# Editing a minibinder against an amoebozoan FERM domain-containing protein

The target was a FERM domain-containing protein from Amoebozoa.

Target sequence: MAALVLRIKFPPTYPLIYKTLRIDANLTVHEAVLFIAETLNIPNDAGIGLYLPDEKRWLDDNSLLNTYESLQDVEHIEYKSRTGGGSAPSTRNTSDSSSCCIIL

Starting binder sequence: SPNLSEDERIDLRDAREDAYLNLEYYARHASSKAEYLRMAQTNKDFIVKNIPSHLRRFIVEEIIRRIFLLLGEFFLREMEQQ

All the structures and binding effects described here were computed, and none was measured.

## Round 1: Asn22Trp

The binder bearing Asn22Trp was predicted to engage the target far less tightly than the reference, meaning the best design so far, which here was the starting binder.

Asn22, on the binder's first helix, had rested against the target's Ile17 and Tyr18 and formed a hydrogen bond to the Tyr18 backbone, where a loop gives way to a strand. The variant could not be placed reliably on the target, so its contacts were unknown. A small amide suits an exposed stretch of backbone, and a bulky indole probably could not fit the same space or reproduce that bond.

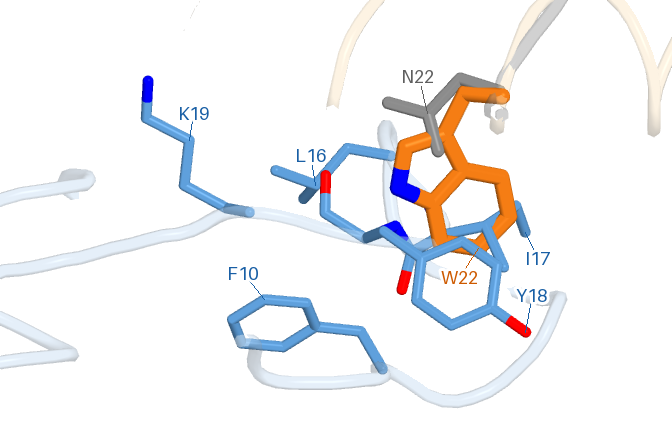
Asn22Trp laid onto the earlier design's pose, with the old side chain in gray, the new one in orange and target residues, including Ile17 and Tyr18, in blue. Only one of the repeated predictions is pictured each time, with dashes for its possible hydrogen bonds; a bond that most other predictions lack is treated as absent in the text.

## Round 2: Asn22Arg and His29Ile

With Asn22Arg and His29Ile in place, the binder fell far short of the reference in predicted binding.

Again, no trustworthy pose emerged. His29, further along the first helix, had made no lasting contact with the target, which made position 22 the likelier culprit, although the edits were not separated. Arginine can donate hydrogen bonds, but its long, charged side chain may have overshot the backbone that asparagine reached.

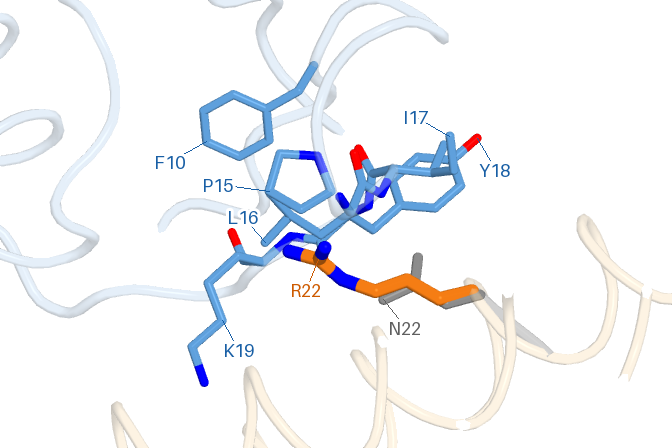
Asn22Arg laid onto the earlier design's pose, near the target's Leu16, Ile17 and Tyr18.

## Round 3: Asp14Glu

Our calculations indicated that Asp14Glu was roughly neutral toward complex formation.

Asp14, on the binder's first helix, had leaned against the target's Thr20. Glutamate, longer by a methylene group, gave up that contact and formed a salt bridge with the target's Arg22. The gain and loss may have canceled out, and the reference kept its aspartate.

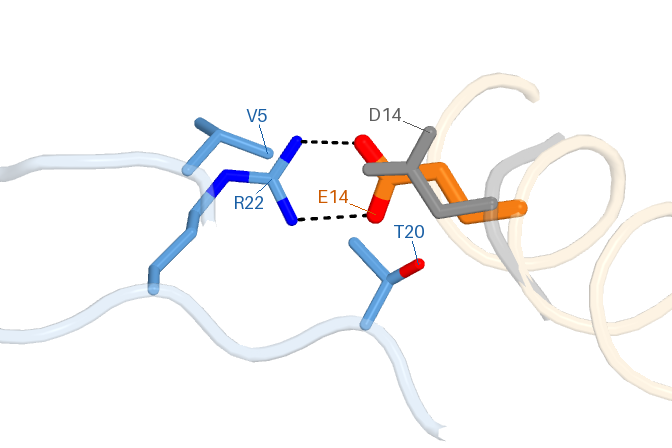
Asp14Glu beside the target's Val5, Thr20 and Arg22.

## Round 4: Asn22Ile and Tyr25Trp

Next came Asn22Ile with Tyr25Trp, and the result was predicted to be a far looser binder than the reference.

The binder's Asn22 and Tyr25, about a helical turn apart, had both lain against the target's Ile17. The variant's placement was too uncertain to interpret. Isoleucine has no side-chain group for hydrogen bonding, and the larger ring at position 25 may have added crowding. Aromatic, charged and aliphatic replacements for Asn22 had now all accompanied large losses, suggesting that both its size and its amide mattered.

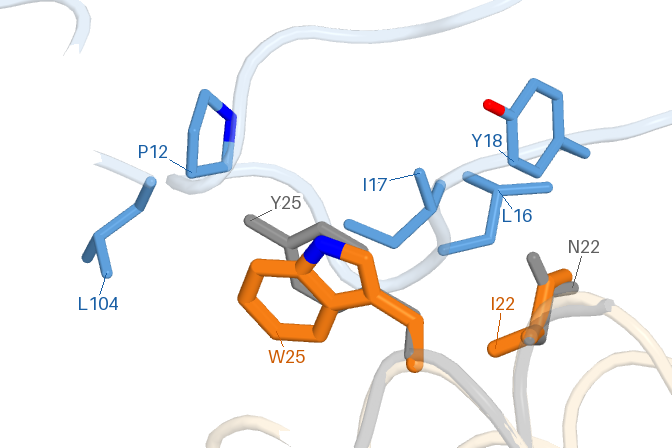
Asn22Ile and Tyr25Trp laid onto the earlier design's pose, near the target's Pro12, Ile17 and Tyr18.

## Round 5: Tyr26Trp and Ile47Met

Under Tyr26Trp and Ile47Met, predicted binding to the target improved, and this variant became the reference.

Tyr26, on the binder's first helix, had touched the target's Ile17. Tryptophan kept that contact and also reached Pro12 in the same target loop. On the binder's second helix, Met47 only grazed the target's Lys19, as isoleucine had. A broad ring suits a nonpolar loop, while flexible methionine can adapt to its surroundings, but the paired edits left the source of the gain open.

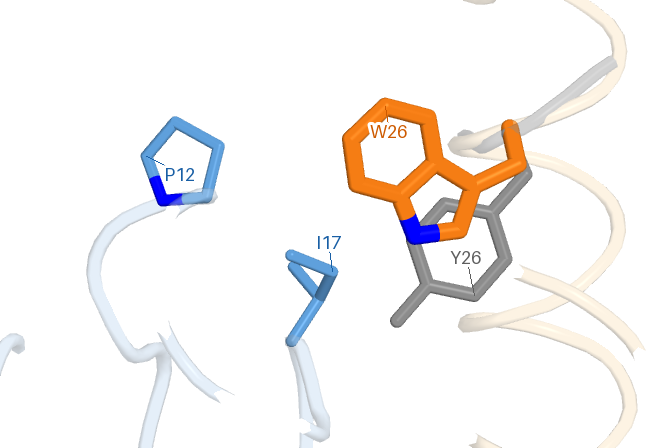
Tyr26Trp beside the target's Pro12 and Ile17, with the old binder laid onto the new pose.

## Round 6: Asp14Glu and Leu21Phe

Consider Asp14Glu together with Leu21Phe. The pair hurt predicted binding and was not kept.

The binder's Glu14 again traded contact with the target's Thr20 for a salt bridge with Arg22. In the binder's first helix, Phe21 sat against the target strand residues Arg7 and Tyr18, just as leucine had. Because Asp14Glu alone had been neutral in the starting design, suspicion fell on phenylalanine. Its rigid ring may have fitted less well, though its unchanged partners offered no explanation.

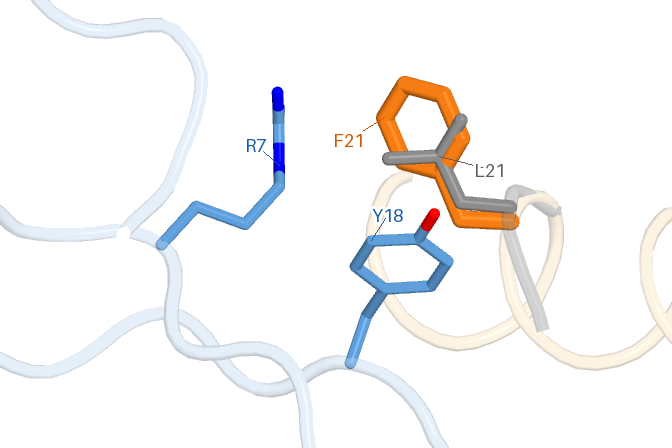
Leu21Phe beside the target's Arg7 and Tyr18.

## Round 7: Asp11Glu and Asn43Glu

The binder carrying Asp11Glu and Asn43Glu was expected to hold the target much less tightly than the reference did.

Asp11, early in the binder's first helix, had formed a salt bridge with the target's Arg22, and Asn43, on the second helix, had brushed the target's Pro15 and Leu16. Neither glutamate made a stable contact, and the binder's Thr42 also lost its hold on Pro15. A negative charge may have been unwelcome beside that nonpolar loop, but neither edit was tested alone.

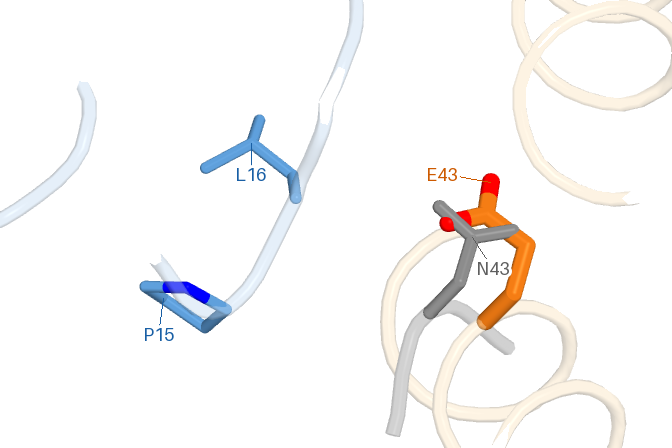
Asn43Glu near the target's Pro15 and Leu16.

## Round 8: Asp11Tyr and Trp26Tyr

With Asp11Tyr and Trp26Tyr in place, the binder outperformed the reference in the predictions and replaced it.

The binder's Tyr11 gave up the salt bridge with the target's Arg22 and only skimmed Lys19. Restoring the binder's Tyr26 removed the contact with the target's Pro12 while keeping the one with Ile17. These losses did not explain the gain, but the binder also shifted on the target and may have settled better overall. Evidently neither the Asp11 salt bridge nor Trp26 was indispensable. The reference now differed from the start by Asp11Tyr and Ile47Met.

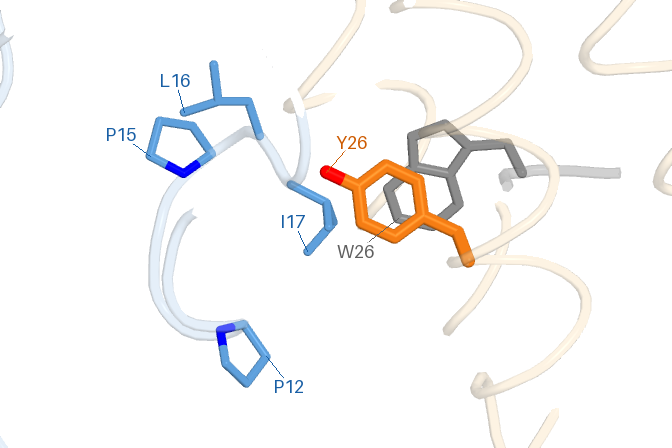
Trp26Tyr beside the target's Pro12, Pro15, Leu16 and Ile17.

## Round 9: Asn43Gln and Phe46Leu

The calculations indicated that Asn43Gln and Phe46Leu together strongly disfavored complex formation.

Both edits lay on the binder's second helix. In the current reference, Asn43 formed a hydrogen bond to the backbone of the target's Pro15, while Phe46 spanned a hydrophobic patch made of the target's Pro15, Leu16, Leu40 and Ile42. Glutamine lost the bond and merely brushed Leu16, and leucine kept only Leu16 from the patch. The pose moved, and the binder's Asn22 lost its packing against the target's Ile17. An overlong amide and an undersized hydrophobic side chain could each have contributed.

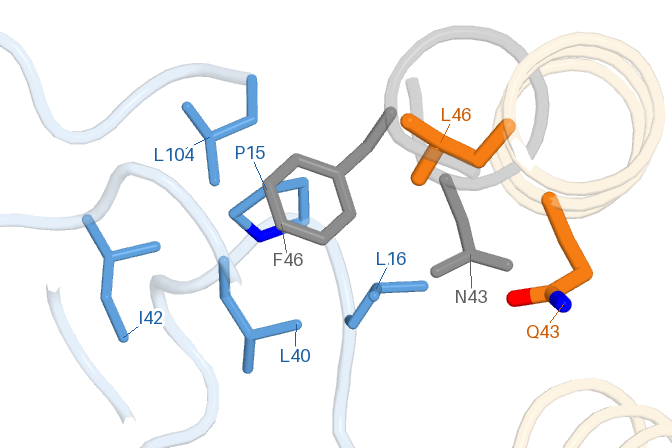
Asn43Gln and Phe46Leu near the target's Pro15, Leu16, Leu40 and Ile42.

## Round 10: Glu17Asp and Arg38Gly

Here the edits were Glu17Asp and Arg38Gly, and the modelled binder held the target about as tightly as the reference, which stayed in place.

Glu17, on the binder's first helix, had formed a salt bridge with the target's Arg7, which the shorter aspartate could hardly reach. Position 38, on the binder's second helix, had no persistent target contact before or after. The salt bridge seemed to add little, perhaps because water competes well for exposed charges.

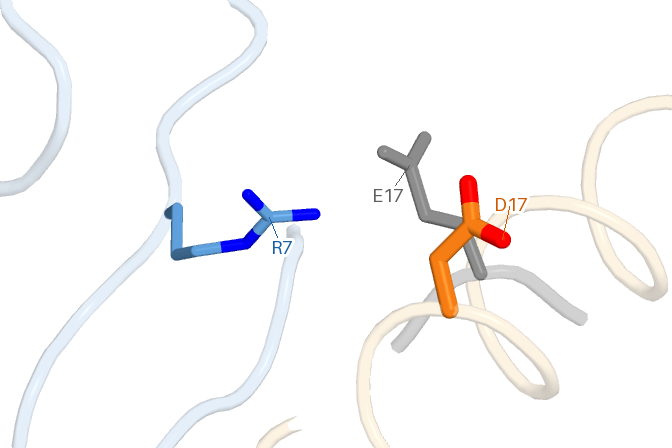
Glu17Asp beside the target's Arg7.

## Round 11: Leu21Phe and Lys44Arg

Under Leu21Phe and Lys44Arg, predicted binding was severely impaired.

The binder's Phe21 once more retained leucine's partners, the target's Arg7 and Tyr18. On the binder's second helix, Lys44 had made only glancing contact with Ile103 near the end of the target chain, and arginine made no steady contact. Such small changes did not account for so large a drop, although a poor fit for Phe21 would agree with round 6.

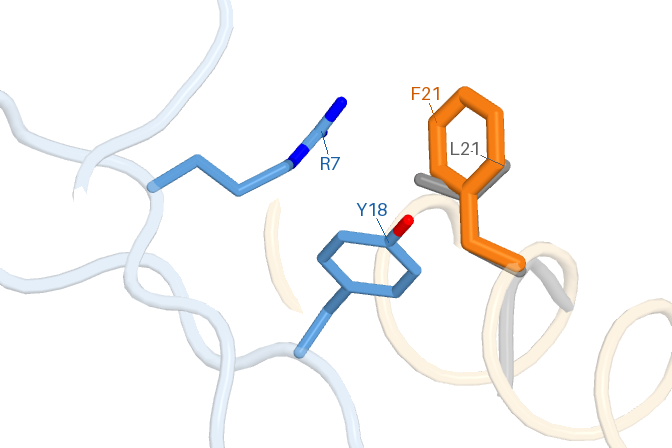
Leu21Phe next to the target's Arg7 and Tyr18.

## Round 12: Leu21Phe and Phe46Ile

Now take Leu21Phe paired with Phe46Ile. This combination hurt computed binding badly.

The binder's Phe21 kept contact with the target's Tyr18 but lost Arg7. Its Ile46 only grazed the target's Leu16 and Leu40, leaving Pro15 and Ile42 behind. The pose shifted, and the binder's Asn43 lost its hydrogen bond to the Pro15 backbone. As in round 9, a smaller aliphatic residue covered less of the patch than phenylalanine, suggesting that hydrophobicity alone was insufficient. Phe21 may have shared the blame.

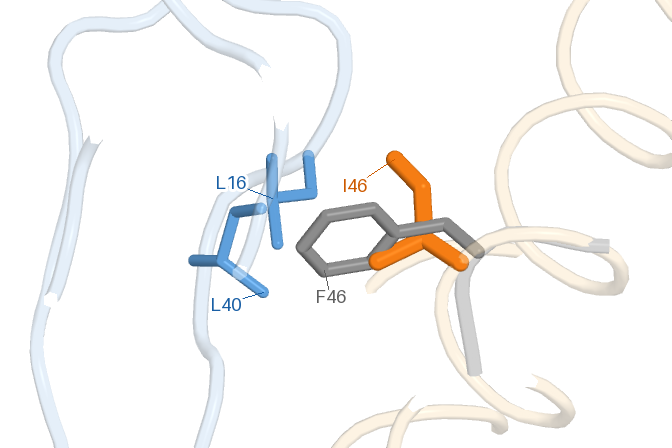
Phe46Ile near the target's Leu16 and Leu40, with the old binder laid onto the new pose.

## Round 13: Met39Arg

The binder bearing Met39Arg was predicted to engage the target about as tightly as the reference.

Met39, on the binder's second helix, had no regular partner on the target. Arginine reached across to form a hydrogen bond with the backbone of the target's Pro12. The cost of immobilizing and partly desolvating a long, charged side chain may have offset the new bond. The edit was not carried forward.

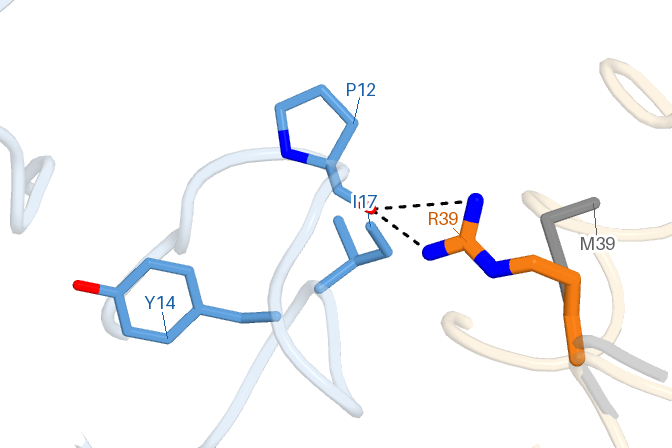
Met39Arg near the target's Pro12, Tyr14 and Ile17.

## Round 14: Arg16Ile

With Arg16Ile in place, the binder surpassed the reference in predicted binding and took over that role.

Neither side chain at this position on the binder's first helix made steady contact with the target, but other residues changed partners. The binder's Asp18 switched its salt bridge from the target's Arg7 to Lys19, and the binder's Met47 now packed against Lys19 too. The benefit was presumably indirect. Isoleucine may have altered how the helix sat, or removing a positive charge may have eased the approach to the target's basic strands.

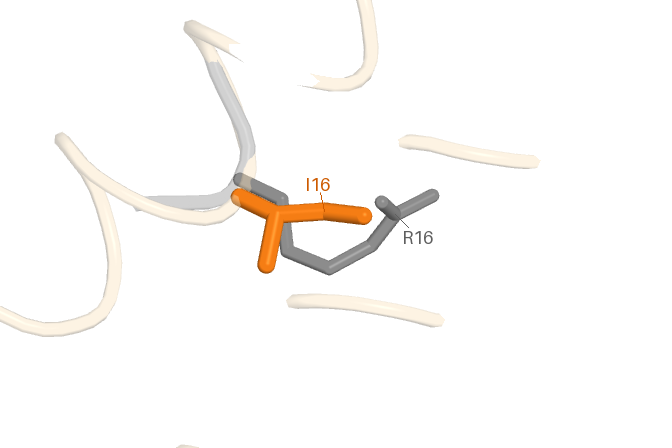
Arg16Ile, with no target residue close enough to be drawn.

## Round 15: Asp18Trp and Asn43Thr

According to the calculations, Asp18Trp and Asn43Thr greatly disfavored complex formation.

Asp18, on the binder's first helix, had nestled against the target's Lys19 and Thr20, with a salt bridge to the lysine and hydrogen bonds to the threonine's backbone and side chain. The binder's Asn43 had bonded to the target's Pro15 backbone. No dependable pose was found for the variant. Tryptophan could not stand in for a compact carboxylate, and threonine may have been too short, so either edit could have removed an anchor.

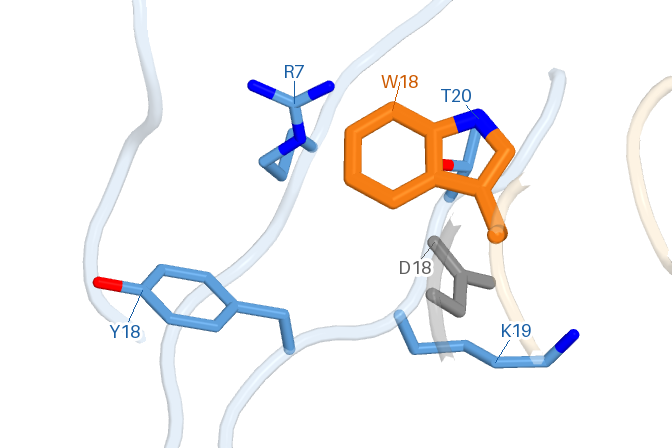
Asp18Trp laid onto the earlier design's pose, near the target's Arg7, Tyr18, Lys19 and Thr20.

## Round 16: Asp18Glu

The edit under evaluation was Asp18Glu, and it gave a looser predicted binder than the reference, so it was dropped.

The binder's Glu18 kept the packing and salt bridge with the target's Lys19 but lost all contact with Thr20. As the pose shifted, the binder's Asp14 lost both its contact with Thr20 and the salt bridge it had by then acquired with the target's Arg22. The binder's Arg13 also moved away from Arg22, but relief from that like-charge pairing apparently did not compensate. Since the edit preserved charge, aspartate's shorter reach was probably what let it bond to Thr20.

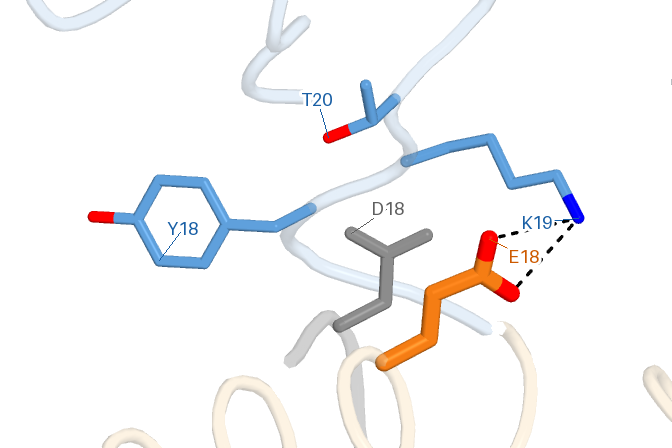
Asp18Glu beside the target's Tyr18, Lys19 and Thr20.

## The final design

The best design was the reference from round 14, carrying Asp11Tyr, Arg16Ile and Ile47Met. It had a confidently modelled interface and was predicted to bind far better than the starting binder.

Final binder sequence: SPNLSEDERIYLRDAIEDAYLNLEYYARHASSKAEYLRMAQTNKDFMVKNIPSHLRRFIVEEIIRRIFLLLGEFFLREMEQQ

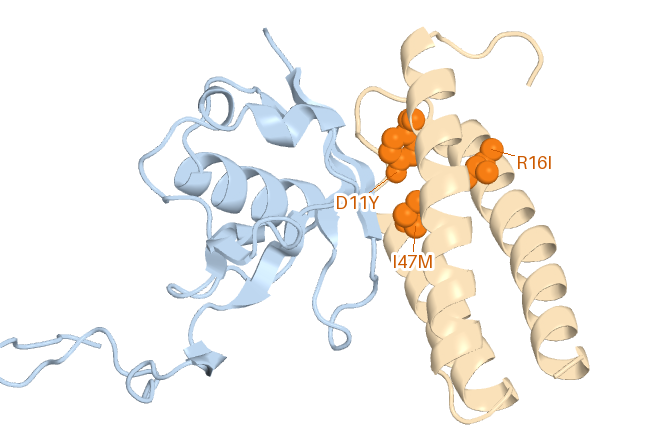
The whole final complex, with the target in pale blue, the binder in pale orange and the side chains that differ from the start as orange spheres.

## What this target wants from a binder

The predictions favored short polar side chains along the target's stretch from Pro15 to Thr20. On the binder, that meant Asp18 against Lys19 and Thr20, Asn22 against the backbone of Ile17 and Tyr18, and Asn43 against the backbone of Pro15. The evidence was most direct for Asp18 and Asn22, since Asn43 was never changed alone.

Around those anchors, the models favored a broad aromatic ring at binder position 46, covering the target's Pro15, Leu16, Leu40 and Ile42, and leucine at position 21, against Arg7 and Tyr18. Both preferences were inferred from paired edits. The binder's Tyr25 and Tyr26 supplied aromatic packing against the target's Ile17, and its Met47 lay along Lys19.

Outlying salt bridges from binder positions 11, 14 and 17 appeared more negotiable, and an added contact did not guarantee a predicted gain. The predictions argued against lengthening or replacing the polar anchors, enlarging Leu21 or shrinking Phe46. They favored keeping that core and exploring nearby positions, including those that, like binder position 16, make no steady contact with the target.